User: The target is a DUF2283 domain-containing protein from Mesorhizobium: MRRTTKALPFVPTEIHVSTFEDEKGLLGILSIQTTEGILDLALDLTTADAVANAVKEIRSKLAPER

The starting antibody Fv, with heavy chain (HC) and light chain (LC) each numbered sequentially: VH: QVQLVESGAEVKKPGSSVKVSCKASGGSLRNYVISWVRQAPGQGPEWMGGILPIFGRSKYAPKFQGRVTITADDFAGTVYMELSSLRSEDTAMYYCAKPGEGTSAFTMAVWGKGTTVTVSS VL: QSVLTQPPSVSAAPGQKVTISCSGSSSNIGRILVSWYQQLPGTAPKLLIYDNNKRPSGIPDRFSGSKSGTSATLGITGLQTGDEADYYCGTVDISQDAVPVFGGGTKLTVL

In silico complex, binder last:
């Protein structure tokens, strides 16, 4: 039994970033600690923009007076 | 199960450089942050830096910035660490380490056996 | 330079319980998941506990982890002579760009 029968999602408890680089560019690791464990996402600029836009959309719906 | 093996022990003079390799067997390093950790005699582990080989990008601890270079050769399944301007306090055991499936990128779930670098004047 | 503080040594008799503390700050243990490592004499470190209190496959349940505030604790019950080792806590410090940090270690002697 790996979990209860209830569906995901995981609940975030802390979020932080760590950056990796070479001379020409950066890569970020977005670390999302959750109640079920940690999720690390490797993001370049393109994928970071995609995640940011999705989060903005969620935030917009959570704050409807805007 | 992935096993990590570092290159053999080295004795170096102050001011020189050392380059240590880390090879994997039983799996790939490509999608994991591979860390280099050193441990001086009688001391705790000290993270030097790491690389995510699929992107070829590295991160270094501030103490080692400018003296350490970490690289990867995806085809050989090998990660390298080069430490320059060696001093006597760089005498230590050097390990490569890899996270586990489902752990943080900085959780050192698999460690190599380690290799000794001795810097003597 | 680690900001994680551990007692230099602890000791207890076989069959007893011991705890090993790891003190940090709000920029590490206070927010970030903690790992513990066992280093038997002459060997590489081995992951013992991750994500504060989870055991990798093969680690017996007499090893446990917990944290409160900015401190973490490793508990070992039913001590065996084979448990004589150095024990290190580890986590990530986020005071600047996130980097892993380790404690200075605790030598466990089983008397």
């Amino acid at each position: 039994m790996r979990r209860t029968t209830k569906a995901l999602p995981f609940v975030p408890t802390e979020i932080h970033v760590s950056t990796f680089e070479d001379e020409k560019g950066l890569l970020g690791i977005l670390s999302i600690q959750t109640t079920e464990g940690i999720l690390d996402l490797a993001l370049d600029l393109t994928t970071a923009d995609a995640v940011a836009n999705a989060v903005k959309e969620i935030r917009s719906k959570l704050a409807p007076e805007r | 199960q992935v096993q990590l093996v570092e290159s053999g022990a080295e004795v170096k003079k102050p001011g020189s450089s050392v380059k240590v390799s880390c090879k994997a067997s039983g799996g790939s390093l490509r999608n994991y942050v591979i860390s280099w950790v050193r441990q001086a005699p009688g001391q705790g582990p000290e993270w030097m830096g790491g690389i995510l080989p699929i992107f070829g990008r590295s991160k270094y601890a501030p103490k080692f910035q400018g003296r350490v270079t970490i690289t990867a050769d995806d085809f050989a399944g090998t990660v390298y660490m080069e430490l320059s301007s060696l001093r006597s306090e760089d005498t230590a055991m050097y390990y490569c380490a890899k996270p586990g499936e489902g752990t943080s990128a900085f959780t050192m779930a698999v460690w190599g056996k380690g290799t000794t670098v001795t810097v003597s004047s | 330079q680690s900001v994680l503080t551990q007692p230099p040594s602890v000791s207890a008799a076989p069959g007893q319980k011991v705890t090993i503390s790891c003190s940090g700050s709000s920029s590490n243990i206070g927010r970030i998941l903690v790992s513990w490592y066992q280093q038997l004499p002459g060997t590489a470190p081995k992951l013992l506990i991750y994500d504060n209190n989870k055991r990798p496959s093969g680690i017996p349940d007499r090893f446990s982890g917990s944290k409160s505030g900015t401190s973490a604790t490793l508990g070992i019950t039913g001590l065996q002579t084979g448990d004589e080792a150095d024990y290190y806590c580890g986590t990530v410090d986020i005071s600047q760009d996130a980097v892993p940090v380790f404690g200075g270690g605790t030598k466990l002697t089983v008397l």

Reply: All structures and binding effects here are computed, not measured.

User: The first trial is HC Phe55→Tyr/Ala105→Ile. The start has no reliable pose to show what either touches. What happens?

Reply: The pair is predicted to strengthen binding and becomes the running best. Tyr55, in CDR-H2, packs against target Leu27 and Ala42. Ile105, in CDR-H3, meets target Phe20, Ile29 and Asp40, and its backbone hydrogen-bonds to Asp40. Added bulk may help cover this largely hydrophobic patch.

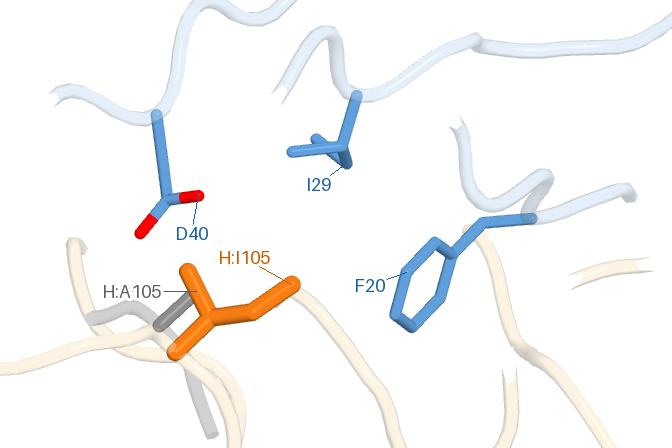
HC Ala105→Ile with target Phe20, Ile29 and Asp40 (old side chain gray, new orange, target blue). Throughout, dashed lines are the polar contacts of just the one model drawn; some don't hold up in repeat predictions, and the text doesn't count them.

User: What about HC Arg57→Gly/Lys59→Ile/Gly102→Lys? Arg57 lies along target residues 20–22 and 25–27, salt-bridging Asp22. Lys59 hydrogen-bonds to target Ser18 and Thr19, and Gly102 to the target's Met1 backbone.

Reply: Affinity is expected to fall sharply. No reliable pose emerges, plausibly because the salt bridge and Lys59's hydrogen bonds go together.

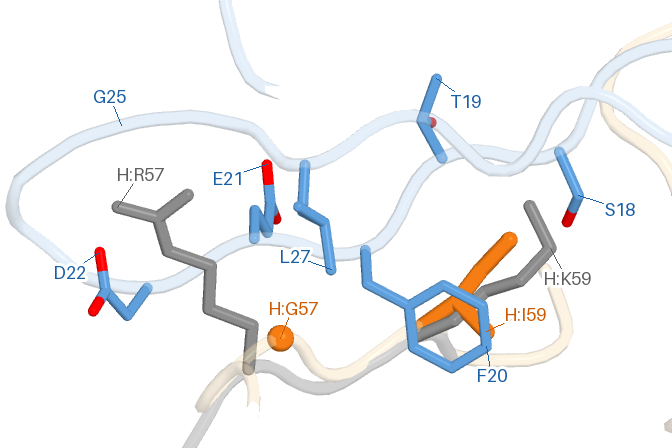
HC Arg57→Gly/Lys59→Ile overlaid on the earlier pose, with target Ser18, Phe20 and Asp22.

User: And HC Phe106→Tyr, where the ring rests on target Phe20?

Reply: This is predicted to be beneficial and is carried forward. The ring stays on Phe20 and the hydroxyl bonds to target Ser18, which likely outweighs the loss of other contacts, including HC Lys59's bond to that serine.

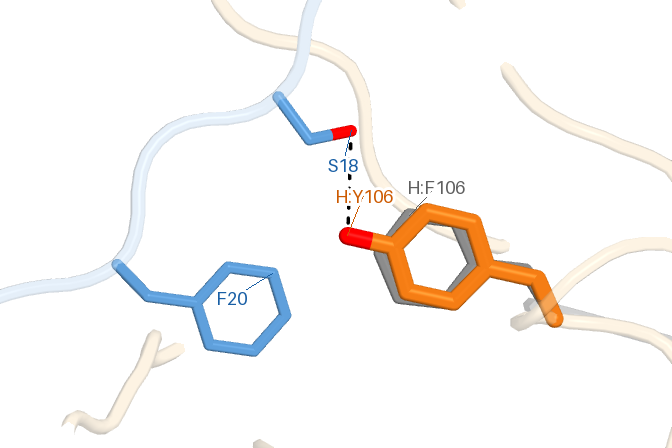
HC Phe106→Tyr with target Ser18 and Phe20.

User: Next is HC Leu52→Ser/Arg57→Ile/Ser58→Glu. Leu52 grazes target Phe20, Arg57 pairs with target Asp22, and Ser58 bonds backbone to backbone with target Glu21.

Reply: The set is predicted to be strongly deleterious, leaving the pose uncertain. Trading a positive charge for a negative one beside two target carboxylates is probably unfavorable.

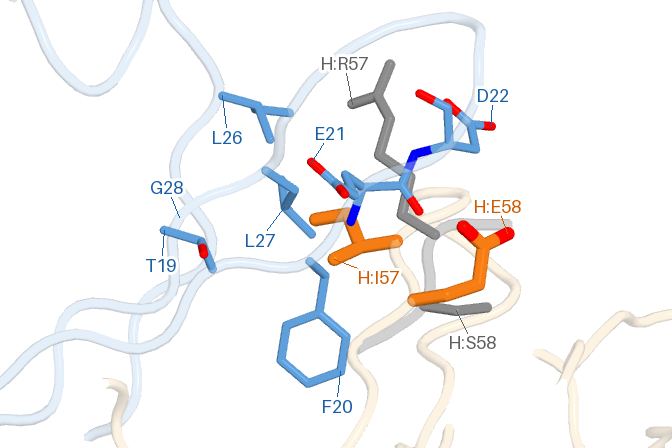
HC Arg57→Ile/Ser58→Glu overlaid on the earlier pose, with target Glu21 and Asp22.

User: How does LC Lys54→Ser/Ala98→Leu fare? Lys54 bonds to the target's Glu36 backbone; Ala98 touches target Ser18 and shares a backbone bond with target Val17.

Reply: It is predicted to weaken binding. Ser54 makes no lasting contact, and Leu98 packs against target residues 16–18 without the backbone bond. HC Arg57 and Tyr106 also lose hydrogen bonds, so the leucine may nudge the interface out of place.

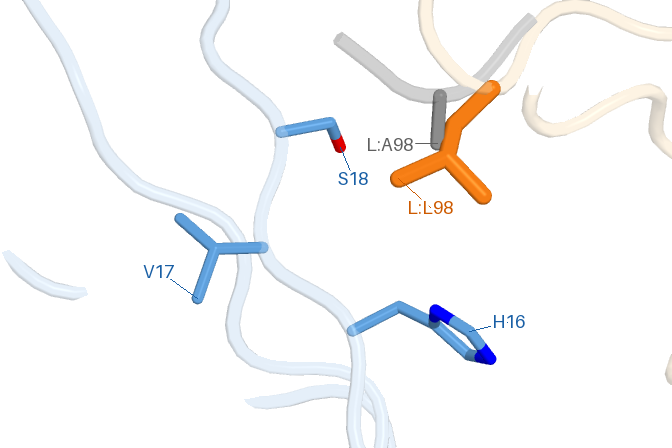
LC Ala98→Leu with target His16, Val17 and Ser18.

User: What of LC Leu33→Tyr/Lys54→His? Leu33 sits against target Gln33 and Ile38, and Lys54 reaches target Glu36.

Reply: The effect is predicted to be neutral, so the running best stands. Tyr33 keeps the packing but not Leu33's backbone bond to Gln33, and His54 loses contact. LC Asp51 now touches Ile38, perhaps compensating.

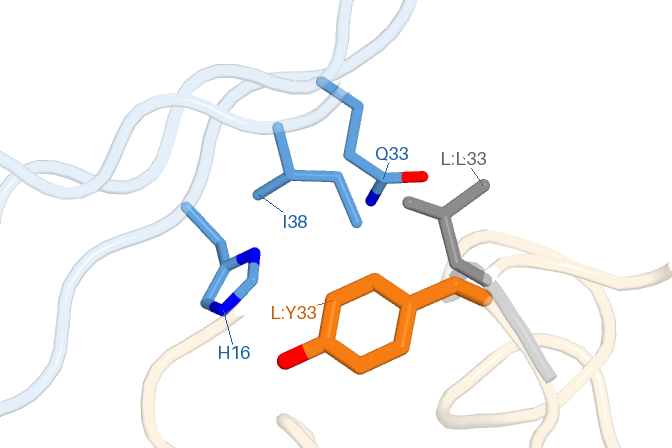
LC Leu33→Tyr with target His16, Gln33 and Ile38.

User: And LC Asp97→Leu? This CDR-L3 aspartate touches target Ser18 and hydrogen-bonds to both the side chain and backbone of target Thr19.

Reply: This mutation alone is expected to reduce affinity greatly, and no dependable pose remains. Leucine's side chain cannot hydrogen-bond, which suggests that the Thr19 bonds anchor the loop.

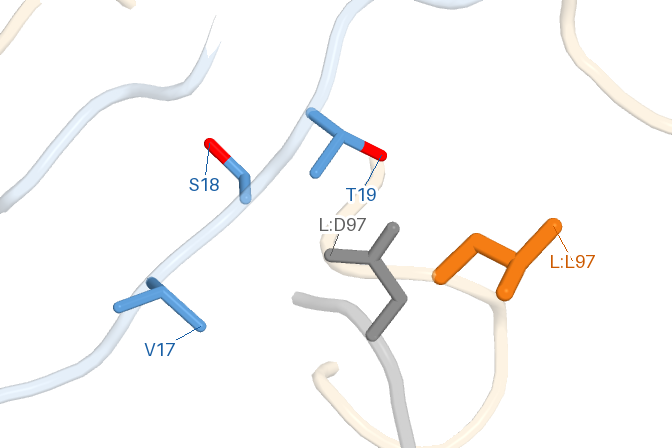
LC Asp97→Leu with target Val17, Ser18 and Thr19.

User: Now LC Leu33→Thr/Ile94→His/Asp97→Gln. These contact target Gln33 and Ile38, His16, and Thr19, respectively.

Reply: Binding is predicted to weaken severely, with no settled pose. Glutamine may be too long for the Thr19 bonds, though two hydrophobic side chains are lost as well.

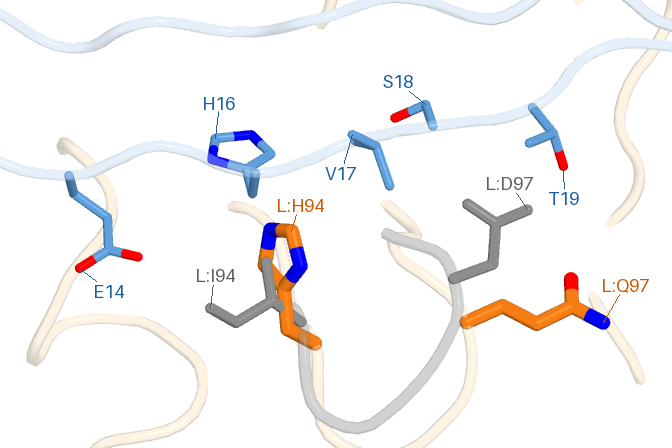
LC Ile94→His/Asp97→Gln overlaid on the earlier pose, with target His16 and Thr19.

User: What about HC Leu52→Glu/Ser104→Ala with LC Asp97→Glu? Leu52 brushes target Phe20, Leu27 and Ile29, Ser104 touches target Ile38, and Asp97 holds target Thr19.

Reply: The combination is predicted to be highly deleterious, and the pose is undefined. Glu52 brings charge to a hydrophobic patch, while Glu97 may overreach Thr19; either could be responsible.

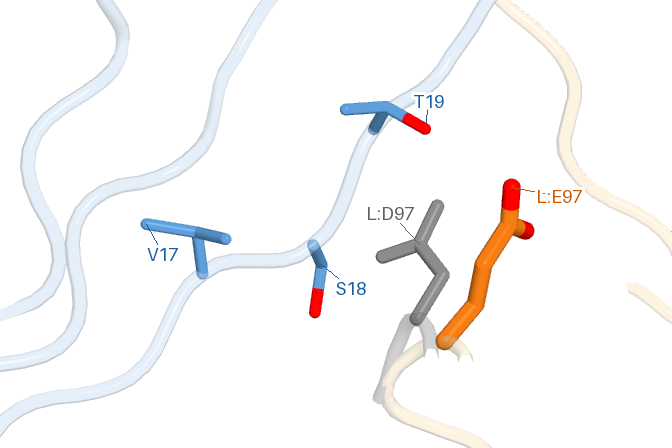
LC Asp97→Glu overlaid on the earlier pose, with target Ser18 and Thr19.

User: And HC Tyr106→Ile with LC Asp97→Ser? Tyr106 contacts target Ser18 and Phe20, beside Asp97's partner, target Thr19.

Reply: A large drop in affinity is expected, with no credible pose. Isoleucine lacks both ring and hydroxyl, and serine is probably too short to replace aspartate.

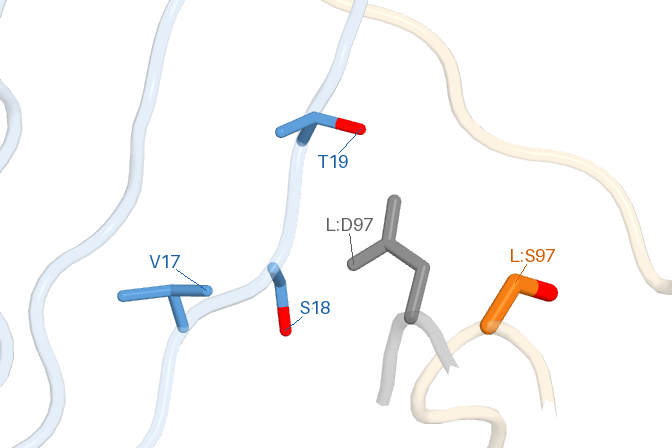
LC Asp97→Ser overlaid on the earlier pose, with target Ser18 and Thr19.

User: How about HC Ser58→Gln/Tyr106→Ser? Ser58 pairs with the target's Glu21 backbone, and Tyr106 spans target Ser18 and Phe20.

Reply: These are predicted to weaken binding. Gln58 keeps the backbone bond, but Ser106 falls out of contact and several other interactions lapse, making the missing ring the likelier cause.

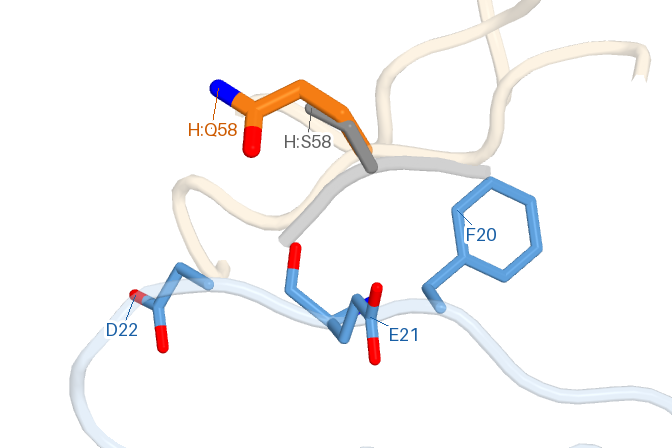
HC Ser58→Gln with target Phe20, Glu21 and Asp22.

User: Next, HC Tyr55→Phe/Gly56→Arg/Arg57→His. Tyr55 covers target Leu27 and Ala42, Gly56 skims target Asp22, and Arg57 salt-bridges it.

Reply: Affinity is expected to drop steeply, and the pose cannot be trusted. Histidine, shorter and mostly uncharged, likely forfeits the salt bridge, and Arg56 may crowd the loop.

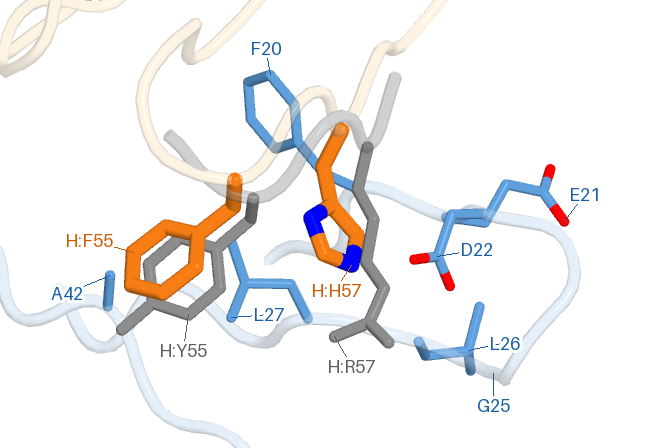
HC Tyr55→Phe/Arg57→His with target Asp22, Leu27 and Ala42.

User: And HC Ser58→Gly/Tyr106→Asp, at the contacts with target Glu21 and with target Ser18 and Phe20?

Reply: The prediction is strongly deleterious, without a clear pose. Aspartate is a poor partner for Phe20's ring, and glycine may loosen CDR-H2.

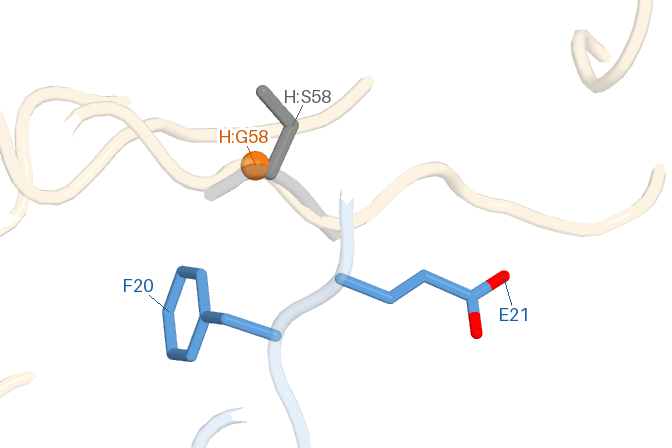
HC Ser58→Gly with target Phe20 and Glu21.

User: What about HC Leu52→Ile with LC Asp97→Asn? Leu52 only grazes the target's Phe20 patch, while Asp97 bonds twice to target Thr19.

Reply: Together they are expected to enhance affinity, giving a new running best. Ile52 packs against Phe20, and Asn97 keeps both bonds, probably because it matches aspartate's length. HC Lys59 trades its Thr19 bond for one to target Ser18, replacing HC Tyr106's. Neither mutation can be credited alone.

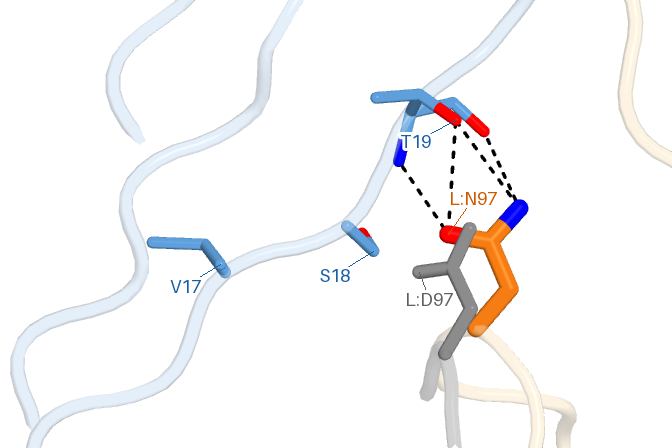
LC Asp97→Asn with target Val17, Ser18 and Thr19.

User: Then HC Arg57→Lys/Thr107→Ile with LC Leu33→Phe? Arg57 salt-bridges target Asp22, Thr107 has no lasting contact, and Leu33 touches target Gln33 and Ile38.

Reply: The trio is predicted to strengthen binding and becomes the running best. Lys57 keeps the salt bridge, Phe33 keeps leucine's contacts, and Ile107 stays off the target. LC Lys54 lets go of target Glu36, but LC Arg31 gains a salt bridge to target Glu14 and a bond to the target's Ile15 backbone, which may explain the gain.

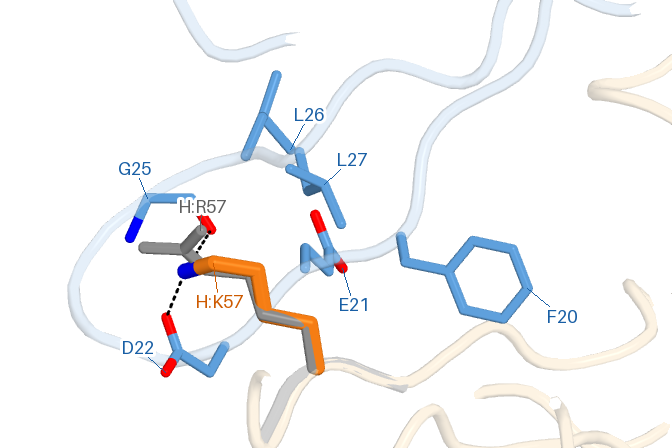
HC Arg57→Lys with target Phe20, Asp22 and Gly25.

User: And HC Ser58→Gly/Thr103→Ile/Tyr106→Lys? Ser58 bonds to target Glu21, Thr103 brushes target Asp40, and Tyr106 again bonds to target Ser18.

Reply: Much weaker binding is predicted, with no convincing pose. Losing the aromatic ring is again a suspect, though the other mutations may contribute.

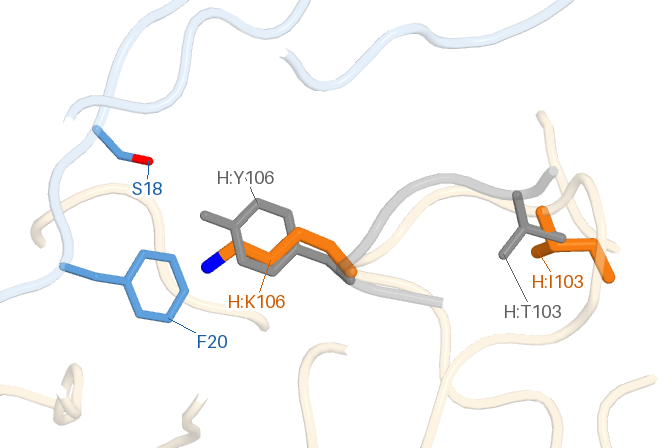
HC Thr103→Ile/Tyr106→Lys overlaid on the earlier pose, with target Ser18 and Phe20.

User: What of HC Lys59→Val with LC Arg31→Asn? Lys59 contacts target Ser18 and Phe20, and Arg31 holds target Glu14 and Ile15.

Reply: They are expected to reduce affinity drastically, leaving no reliable pose. Both replacements are short and uncharged, so they probably miss the polar partners.

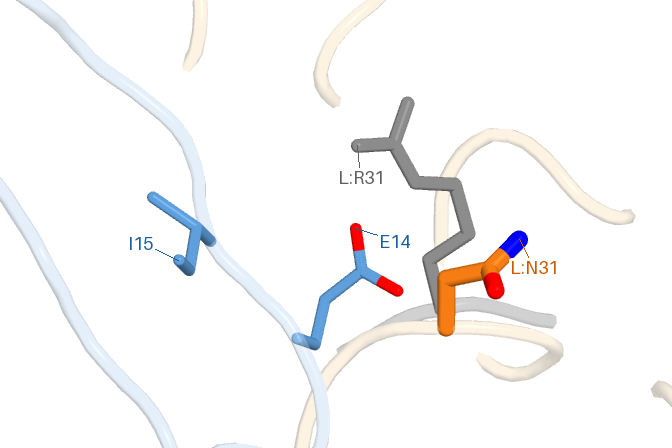
LC Arg31→Asn overlaid on the earlier pose, with target Glu14 and Ile15.

User: And LC Arg31→Val, at that same contact with target Glu14 and Ile15?

Reply: It is predicted to be deleterious. Val31 still touches Glu14 and keeps a backbone bond to target Gln33, but the salt bridge and Ile15 bond disappear, suggesting that arginine's charged tip matters.

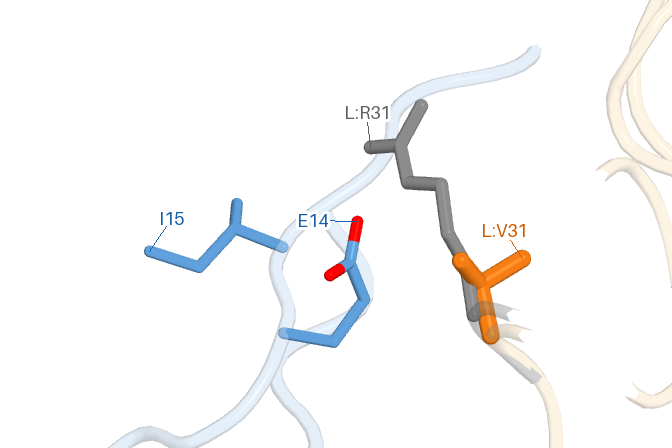
LC Arg31→Val with target Glu14 and Ile15.

User: Which design is best overall, and what does this target want?

Reply: The best carries HC Leu52→Ile/Phe55→Tyr/Arg57→Lys/Ala105→Ile/Phe106→Tyr/Thr107→Ile and LC Leu33→Phe/Asp97→Asn. It is predicted to bind far better than the start, with moderate confidence in the interface.

Its sequence: VH: QVQLVESGAEVKKPGSSVKVSCKASGGSLRNYVISWVRQAPGQGPEWMGGIIPIYGKSKYAPKFQGRVTITADDFAGTVYMELSSLRSEDTAMYYCAKPGEGTSIYIMAVWGKGTTVTVSS VL: QSVLTQPPSVSAAPGQKVTISCSGSSSNIGRIFVSWYQQLPGTAPKLLIYDNNKRPSGIPDRFSGSKSGTSATLGITGLQTGDEADYYCGTVDISQNAVPVFGGGTKLTVL

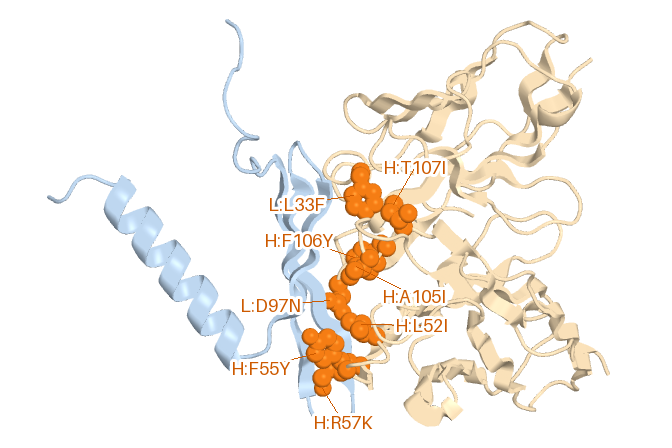
The final complex, target pale blue and binder pale orange, with changed side chains as orange spheres.

The predictions favor long, positive side chains facing the target's acids: Lys or Arg at HC 57 for Asp22, and Arg at LC 31 for Glu14. Along the target's Ser18–Phe20 stretch, they favor Lys at HC 59, Tyr at HC 106, and Asn or Asp at LC 97. Hydrophobic or aromatic residues suit HC 52, 55 and 105 and LC 33, which meet target Phe20, Leu27, Asp40 and Ile38, respectively.

They disfavor removing those positive charges, placing acids near the target's Phe20 and Glu21, losing the ring at HC 106, or changing the length or polarity of LC 97. Most mutations come in groups, so the firmest single-position evidence is for Tyr over Phe at HC 106 and against Leu at LC 97 and Val at LC 31.